Antibody design against a DUF192 domain-containing protein

This site on the DUF192 domain-containing protein posed a problem of mixed chemistry. Arginines, lysines and acidic residues lay among aromatic rings, methionines and prolines, largely on loops. An antibody had to cover the nonpolar surface without stripping water from charged groups and leaving them unpaired.

Target sequence: MMKTSFLFGLFLLLAGCQTTPHQVSINEVTFQVSLAEDDNSRAMGLMYKKSLPPDAGMLFIFPDSRPRAFWMKNTLIPLDILYFNHNKILVSIQADVPPCRNTTSRCPNYPSEKPAQYVLEINAGLADKYGFKVGDELILDLKK

Starting antibody Fv: VH: QVQLQQSGAELVKPGASVKLSCKASGYNFIAHPMNWVRQRPEQGLEWIGWIFPLVGETQYNEKFKGKATLTTDTSSSTAYMQLSRLTSEDSAVYFCAREDEDFVDDYWGQGTLVTVSA VL: DIVMTQSPATLSVTPGDRVSLSCRASQSIGISVHWYQQKSHESPRLLIKYASFLQSGIPSRFSGSGSGSDFTLSINSVEPEDVGVYYCQNNYFDEITFGAGTKLELK

Predicted structure:
Amino acid sequence: MMKTSFLFGLFLLLAGCQTTPHQVSINEVTFQVSLAEDDNSRAMGLMYKKSLPPDAGMLFIFPDSRPRAFWMKNTLIPLDILYFNHNKILVSIQADVPPCRNTTSRCPNYPSEKPAQYVLEINAGLADKYGFKVGDELILDLKK
Amino acid sequence: QVQLQQSGAELVKPGASVKLSCKASGYNFIAHPMNWVRQRPEQGLEWIGWIFPLVGETQYNEKFKGKATLTTDTSSSTAYMQLSRLTSEDSAVYFCAREDEDFVDDYWGQGTLVTVSA
Amino acid sequence: DIVMTQSPATLSVTPGDRVSLSCRASQSIGISVHWYQQKSHESPRLLIKYASFLQSGIPSRFSGSGSGSDFTLSINSVEPEDVGVYYCQNNYFDEITFGAGTKLELK
């Protein structure tokens, strides 16, 4: 039955067509996240992304807990950067970090100030909107 | 293990150019900015500039704009610095240093001595 | 530009001494200061990043402290192999600058 479909050609329009990505939660607020778990993906981050859905983000996973620093090089949207220690406790927030499109000067660094192992990037303003604060726990629900 | 192997000493005449190399191994070359630093005899460290191989972008200390040119060859994991219009004030040791993921220079090359002599 | 001022310029010590090296930034830079050691005829070596975090493989007699604009590198019992020049480096925001260095030498 191709109607099923008012079809499409393949167009089958798939309900829920995106498989559920990895998820994280803070204070029962859930984000759908892509993962950055190796040097390449962590270095690329959200570079060149023109938008990020309100419930989406990127989770950076490091092999150990150390002081971190992030920048917004070639990041086109403003972000909140949330740093979590090895126990998945929020230790530092860099809120409302502006885009940086510098090509001939260095983009600013935004350090964690405390050791961190997990870093969550989400749209700017959401940490304030949801009242995230130092001490809040990151809950991971990662697929596979 | 991270290693940065720099090219050998250079003896050059005033007005000439030289191209120094820094071959990286033991890490993902494109994911880490590479800094270049000058140290003149009996003097401190001067930051020259850096290059981020992932996107090929550079930044220079204003003192070195027009003097230094940074490039990379990602297929050989090698960073280069060309120094042009050399004078005796450019005689120094030149270091490459890679940044870790937190933008701190955790590994340094052994340095390349450049001597500018008539 | 952010100026990093190191003092003293030279420090003469006896092995076993406890020493402190000062680095002052011309503005608040949070914890964005890093310490390097350069022994004679060697490359610089990272000791401490972000004011107080000891790099792996560096002896525990080295420590760092401070935030804002005043930073200290401490060696709690100097050993002969600690002779060299110590540099602080700022990478606050979009800048990279070094201090002039403190030379540590034996009496």
């Amino acid at each position: 039955m191709m109607k099923t479909s008012f079809l499409f050609g393949l167009f089958l329009l798939l309900a829920g067509c995106q498989t559920t990505p990895h998820q994280v939660s803070i204070n029962e607020v859930t984000f759908q996240v892509s993962l950055a778990e190796d040097d390449n993906s962590r270095a690329m981050g959200l570079m060149y992304k023109k938008s990020l859905p309100p419930d989406a983000g990127m989770l950076f996973i490091f092999p150990d807990s150390r002081p971190r620093a992030f920048w917004m090089k070639n990041t086109l949207i403003p972000l909140d950067i949330l740093y979590f220690n090895h126990n998945k406790i929020l230790v530092s927030i860099q809120a409302d970090v502006p885009p940086c499109r510098n090509t001939t000067s260095r983009c600013p660094n935004y350090p964690s100030e405390k050791p961190a192992q997990y870093v969550l990037e989400i749209n700017a303003g959401l940490a304030d909107k949801y009242g995230f604060k130092v001490g809040d726990e990151l809950i991971l629900d990662l697929k596979k | 293990q991270v290693q940065l192997q720099q090219s050998g000493a250079e003896l050059v005449k005033p007005g000439a150019s030289v191209k120094l190399s820094c071959k990286a191994s033991g890490y993902n070359f494109i994911a880490h900015p590479m800094n270049w630093v000058r140290q003149r005899p009996e003097q401190g460290l001067e930051w020259i500039g850096w290059i981020f191989p992932l996107v090929g972008e550079t930044q220079y200390n204003e003192k070195f704009k027009g003097k230094a040119t940074l490039t990379t060859d990602t297929s050989s994991s090698t960073a280069y610095m060309q120094l042009s219009r050399l004078t005796s004030e450019d005689s120094a040791v030149y270091f490459c240093a890679r940044e870790d993921e937190d933008f701190v220079d955790d590994y340094w090359g052994q340095g390349t001595l450049v001597t500018v002599s008539a | 530009d952010i100026v990093m001022t190191q003092s003293p310029a030279t420090l003469s010590v006896t092995p076993g001494d406890r020493v402190s090296l000062s680095c002052r930034a011309s503005q608040s830079i949070g914890i964005s200061v890093h310490w390097y050691q350069q022994k004679s005829h060697e490359s610089p070596r990272l000791l401490i990043k972000y004011a107080s975090f000891l790099q792996s493989g560096i002896p525990s007699r080295f420590s760092g402290s401070g935030s804002g604009s005043d930073f200290t590198l401490s060696i709690n019992s100097v050993e002969p192999e600690d002779v060299g020049v110590y540099y602080c480096q700022n990478n606050y925001f979009d800048e990279i600058t070094f201090g002039a260095g403190t030379k540590l030498e034996l009496k």

All structures and effects on binding described here came from computed models of the complex, and none was measured. Numbering runs sequentially along each chain, and residues without a heavy-chain or light-chain label belong to the target.

1. Mutating heavy-chain phenylalanine 52 to tryptophan and heavy-chain aspartate 102 to tryptophan was predicted to be very harmful relative to the starting design. Heavy-chain Phe52 in CDR-H2 had rested against Trp71 and Lys73, while heavy-chain Asp102 in CDR-H3 had formed a salt bridge with Arg68 and a hydrogen bond to the Ala69 backbone. The mutant could not be placed reliably, so crowding and lost charge pairing remained only possible causes.

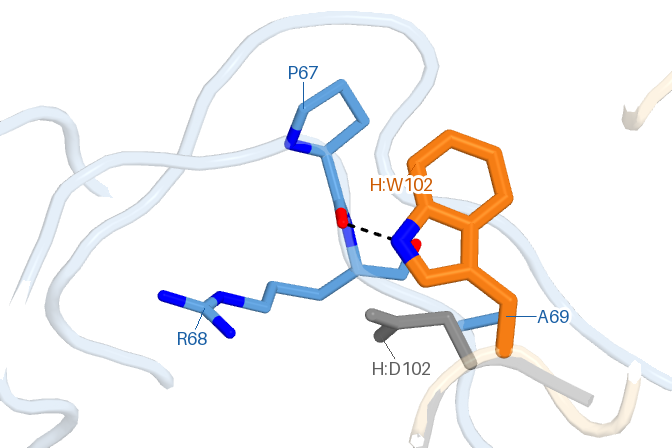
Heavy-chain aspartate 102 to tryptophan, with the old side chain gray, the new one orange, and target Pro67, Arg68 and Ala69 blue. Dashes in these pictures mark polar contacts in a single prediction; a bond that most other predictions lack is treated as absent in the text.

2. With heavy-chain leucine 54 to isoleucine and light-chain glutamate 95 to proline, the mutant was expected to be a stronger binder and became the best design so far. The CDR-H2 isoleucine kept leucine's contacts with helical Ala43 and Met44 and added Asn40. The light-chain position, in CDR-L3, had no consistent target contact before or after. A closer fit to the helix or a stiffer loop may have helped, but the mutations were not tested separately.

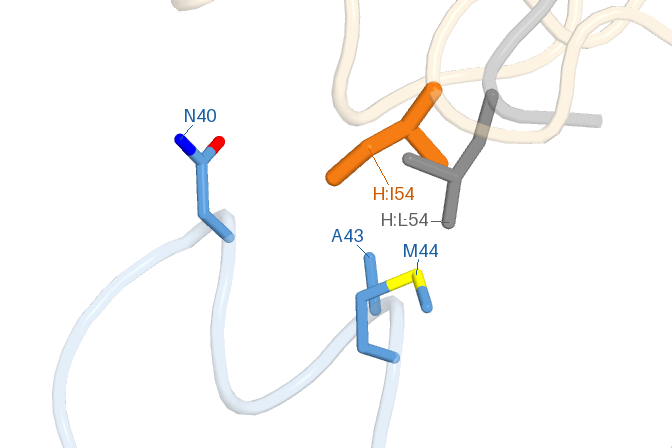
Heavy-chain leucine 54 to isoleucine, beside target Asn40, Ala43 and Met44.

3. The pairing of heavy-chain phenylalanine 52 to leucine with heavy-chain aspartate 105 to leucine was computed to be unfavorable and was dropped. Leucine only grazed Trp71, where the ring had packed. Heavy-chain position 105 in CDR-H3 made no stable contact either way, but heavy-chain Glu99 lost its salt bridge to Arg106. Poorer aromatic packing or a shifted loop could have been responsible.

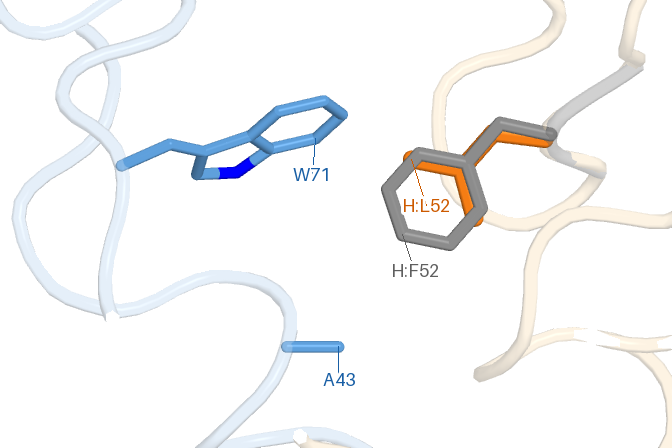
Heavy-chain phenylalanine 52 to leucine, with target Ala43 and Trp71.

4. On its own, heavy-chain aspartate 102 to leucine was predicted to be very harmful. Leucine lay against Pro67, Arg68 and Ala69, but could form neither the Arg68 salt bridge nor the Ala69 backbone hydrogen bond. Nonpolar contact apparently could not replace those polar bonds.

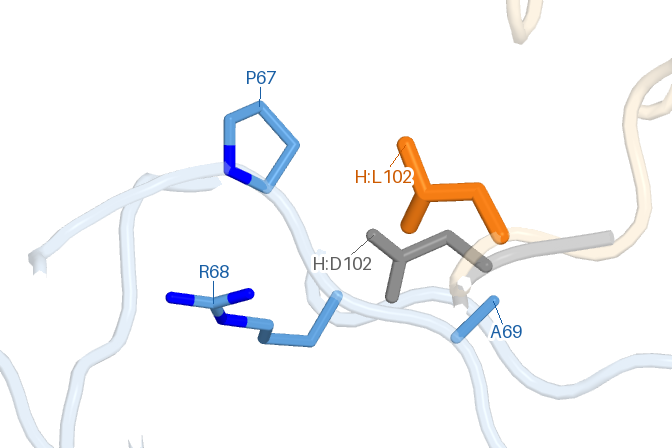
Heavy-chain aspartate 102 to leucine, with target Pro67, Arg68 and Ala69.

5. Combining heavy-chain aspartate 102 to asparagine with light-chain phenylalanine 53 to tyrosine gave what was expected to be a weaker binder. Asparagine hydrogen-bonded to the Pro67 and Ala69 backbones but gave up the salt bridge, and heavy-chain Glu101 switched from Arg42 to Arg68. The CDR-L2 tyrosine stayed on Pro67, trading packing against Glu113 and Pro115 for a hydrogen bond to the Glu113 backbone. Either exchange could have been costly.

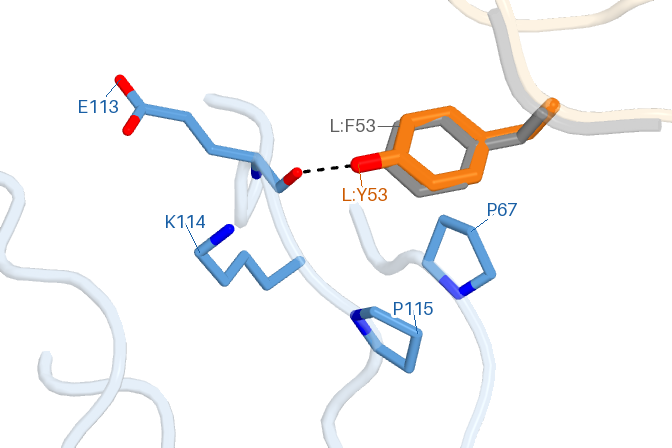
Light-chain phenylalanine 53 to tyrosine, with target Pro67, Glu113, Lys114 and Pro115.

6. Heavy-chain aspartate 102 to asparagine, this time with light-chain isoleucine 96 to aspartate, was computed to be unfavorable. The new CDR-L3 aspartate formed a salt bridge with Arg106, which isoleucine had simply leaned against. Asparagine again lost the charge pairing with Arg68, and heavy-chain Glu101 again left Arg42 to take it up. This repetition suggested that Arg68 needed an acidic partner of its own.

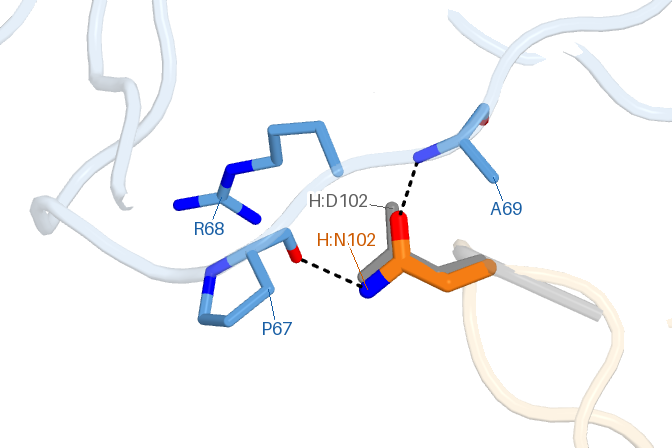
Heavy-chain aspartate 102 to asparagine, with target Pro67, Arg68 and Ala69.

7. Together, heavy-chain isoleucine 54 to tyrosine and heavy-chain glutamate 99 to serine were predicted to be harmful. Tyrosine retained Asn40 and Met44 but lost Ala43, and the short, neutral serine in CDR-H3 forfeited the salt bridge to Arg106. Light-chain Asp1 paired with that arginine instead, which seemingly did not make up for the losses.

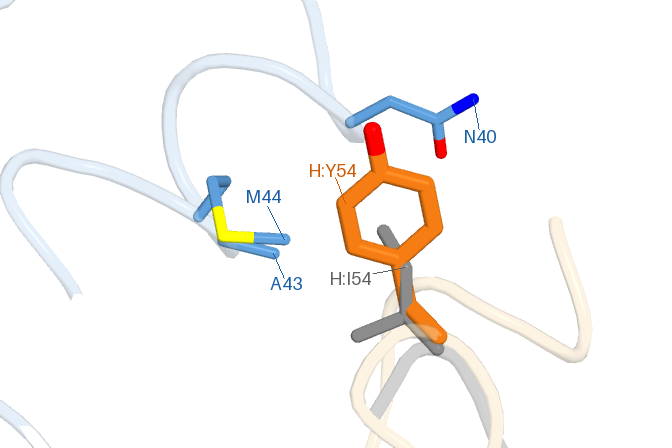
Heavy-chain isoleucine 54 to tyrosine, beside target Asn40, Ala43 and Met44.

8. A mutant carrying light-chain phenylalanine 53 to arginine and light-chain aspartate 94 to tyrosine was expected to be a much weaker binder. The phenylalanine had covered Pro67, Glu113 and Pro115, while the CDR-L3 aspartate had touched Ser105 and Arg106 and hydrogen-bonded to the latter's backbone. No dependable binding geometry emerged, leaving the new contacts unknown. A more positive light chain may have suited this arginine-rich site poorly.

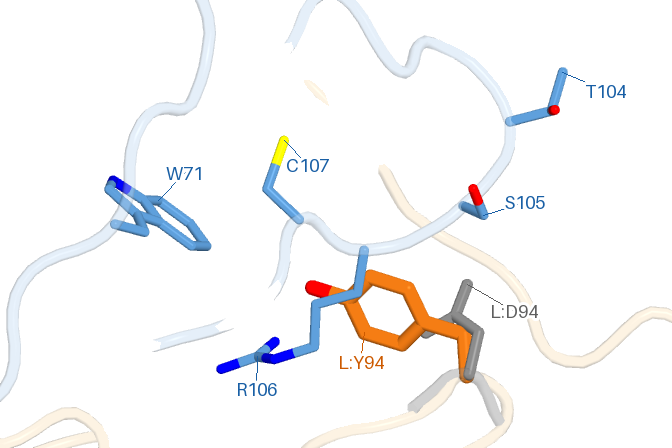
Light-chain aspartate 94 to tyrosine, overlaid on the earlier design's pose, with target Trp71, Ser105 and Arg106.

9. Heavy-chain valine 55 to isoleucine plus light-chain phenylalanine 93 to valine was computed to be favorable, and both mutations joined the best design so far. The longer CDR-H2 side chain kept Met47 and also reached Lys73. In CDR-L3, valine settled against Pro108, whereas phenylalanine by this stage had no persistent contact. Extra packing at either position may have outweighed the contacts that heavy-chain Trp50 and heavy-chain Gln59 lost.

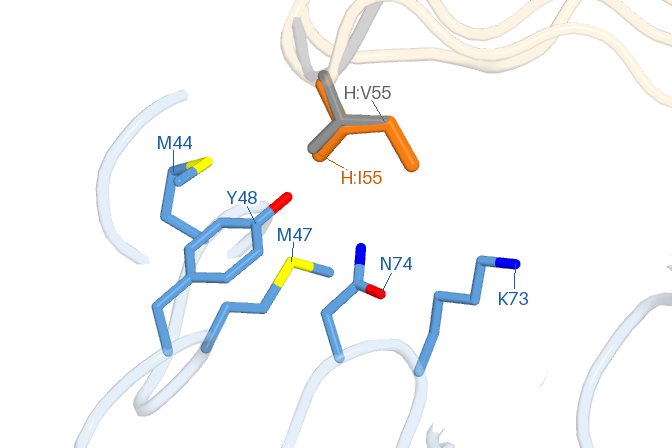
Heavy-chain valine 55 to isoleucine, with target Met44, Met47, Tyr48, Lys73 and Asn74.

10. Changing heavy-chain proline 33 to glutamine was predicted to be helpful, and the mutation was carried forward. This CDR-H1 proline had made no lasting contact, but glutamine extended to Trp71, joining heavy-chain Trp50, Phe52 and Phe103. With other contacts unchanged, fuller coverage of the target's indole ring was the likely benefit.

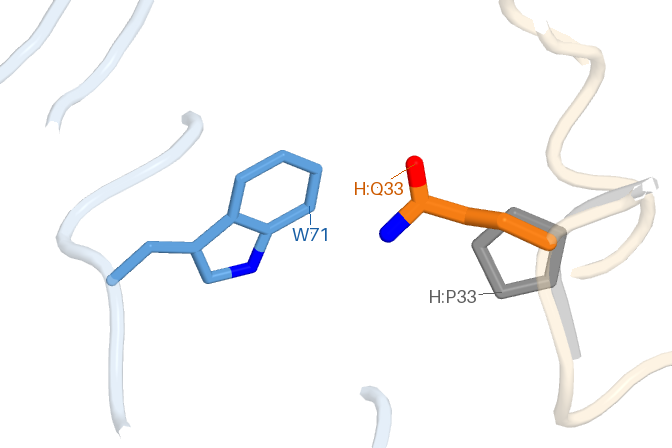
Heavy-chain proline 33 to glutamine, beside target Trp71.

11. Heavy-chain glutamate 101 to phenylalanine was predicted to be harmless, but brought no gain and was not kept. The CDR-H3 glutamate had paired with Arg42 and touched Phe62 while sitting near the like-charged Asp39. Phenylalanine packed against Asp39 instead. Removing an attraction and a repulsion together may have roughly cancelled out.

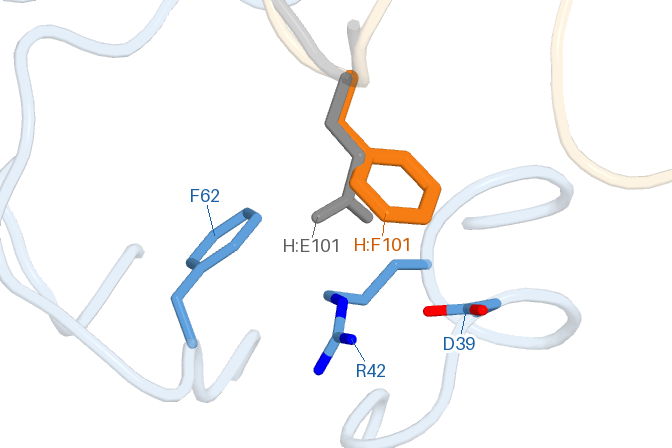
Heavy-chain glutamate 101 to phenylalanine, with target Asp39, Arg42 and Phe62.

12. With heavy-chain histidine 32 to phenylalanine and heavy-chain glutamate 101 to phenylalanine, binding was expected to stay about the same, and neither was retained. The CDR-H1 ring reached Asp39, where histidine no longer held a contact, and the CDR-H3 ring met Arg42, Phe62 and Phe70. The added packing perhaps only repaid the lost salt bridge.

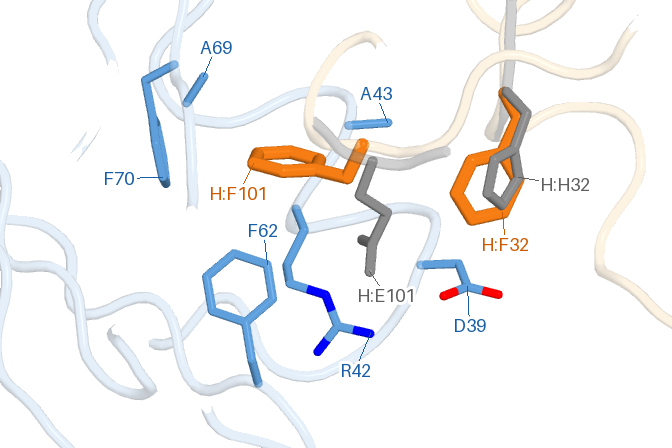
Heavy-chain histidine 32 and glutamate 101, each to phenylalanine, with target Asp39, Arg42, Phe62 and Phe70.

13. Mutating heavy-chain glutamate 57 to glutamine was computed to be neutral, leaving the best design so far unchanged. The CDR-H2 amide preserved the hydrogen bond to Asn74 but lost the salt bridge to Lys73, which also slipped away from heavy-chain Ile55. That charge pair apparently contributed little.

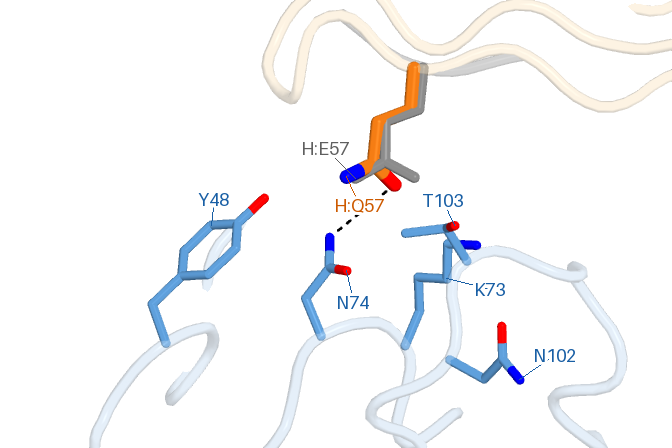
Heavy-chain glutamate 57 to glutamine, with target Tyr48, Lys73, Asn74 and Thr103.

14. Heavy-chain glutamate 101 to phenylalanine with light-chain asparagine 91 to alanine was predicted to be harmless, though no improvement, and was set aside. Phenylalanine again exchanged the salt bridge for packing against Arg42, Phe62 and Phe70. The CDR-L3 hydrogen bond to Asn109 came from the antibody's backbone and survived, probably explaining why alanine was tolerated.

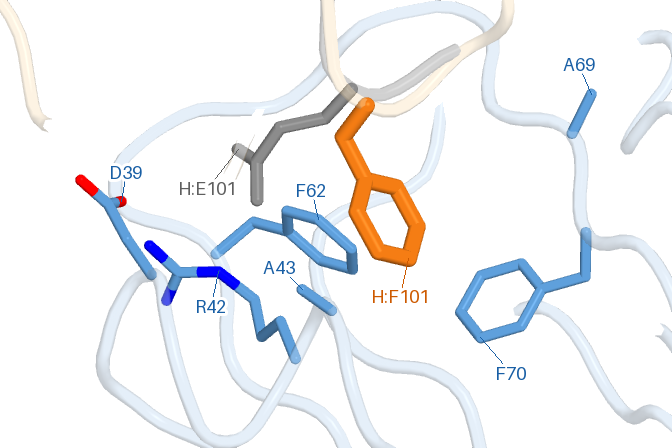
Heavy-chain glutamate 101 to phenylalanine, with target Asp39, Arg42, Phe62 and Phe70.

15. The single mutation of heavy-chain phenylalanine 52 to histidine was computed to be unfavorable. Histidine left Trp71 and merely brushed Ala43. Heavy-chain Gln33 also lost Trp71, and heavy-chain Ile54 and Ile55 lost Ala43 and Lys73, respectively. The smaller, more polar ring seemed unable to support the surrounding packing.

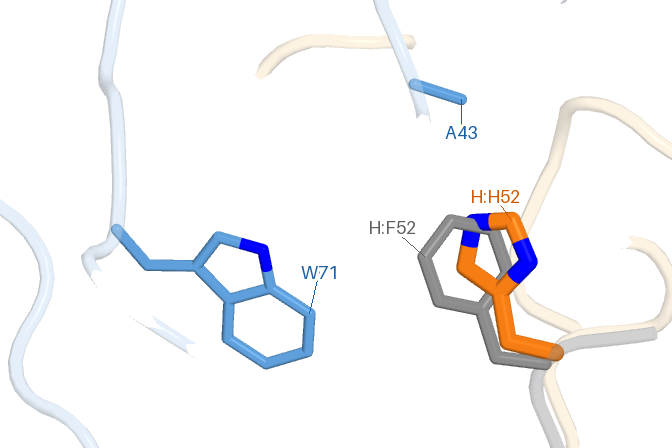
Heavy-chain phenylalanine 52 to histidine, with target Ala43 and Trp71.

The best design overall was mutant 10, which was expected to be a much stronger binder than the start and had a confidently modelled interface. Its heavy chain carried proline 33 to glutamine, leucine 54 to isoleucine and valine 55 to isoleucine. Its light chain carried phenylalanine 93 to valine and glutamate 95 to proline.

Final antibody Fv: VH: QVQLQQSGAELVKPGASVKLSCKASGYNFIAHQMNWVRQRPEQGLEWIGWIFPIIGETQYNEKFKGKATLTTDTSSSTAYMQLSRLTSEDSAVYFCAREDEDFVDDYWGQGTLVTVSA VL: DIVMTQSPATLSVTPGDRVSLSCRASQSIGISVHWYQQKSHESPRLLIKYASFLQSGIPSRFSGSGSGSDFTLSINSVEPEDVGVYYCQNNYVDPITFGAGTKLELK

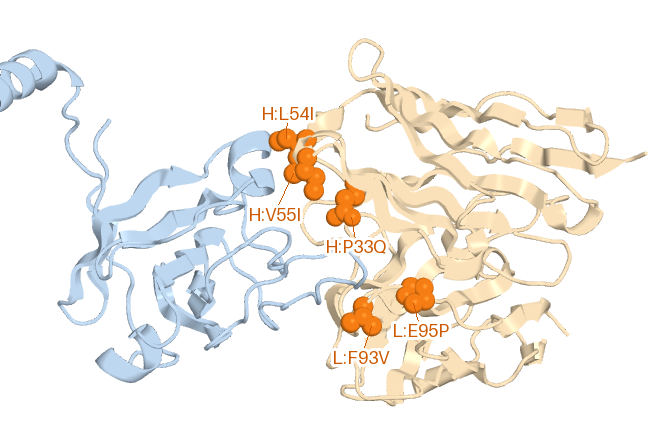
The final complex, with the target pale blue, the antibody pale orange, and side chains that differ from the start as orange spheres.

The predictions favored an aspartate at heavy-chain 102, serving both Arg68 and the Ala69 backbone, and close packing around Trp71 from heavy-chain Gln33, Trp50, Phe52 and Phe103. On evidence from paired mutations only, they also favored branched nonpolar side chains at heavy-chain 54 and 55 against the methionines, light-chain Val93 against Pro108, light-chain Pro95 within CDR-L3, and light-chain Phe53 against Pro67 and Pro115. Heavy-chain 32, 57 and 101 and light-chain 91 tolerated the substitutions tried, so salt bridges did not all appear equally valuable. The models argued most clearly against removing the charge at heavy-chain 102 or replacing the phenylalanine at heavy-chain 52.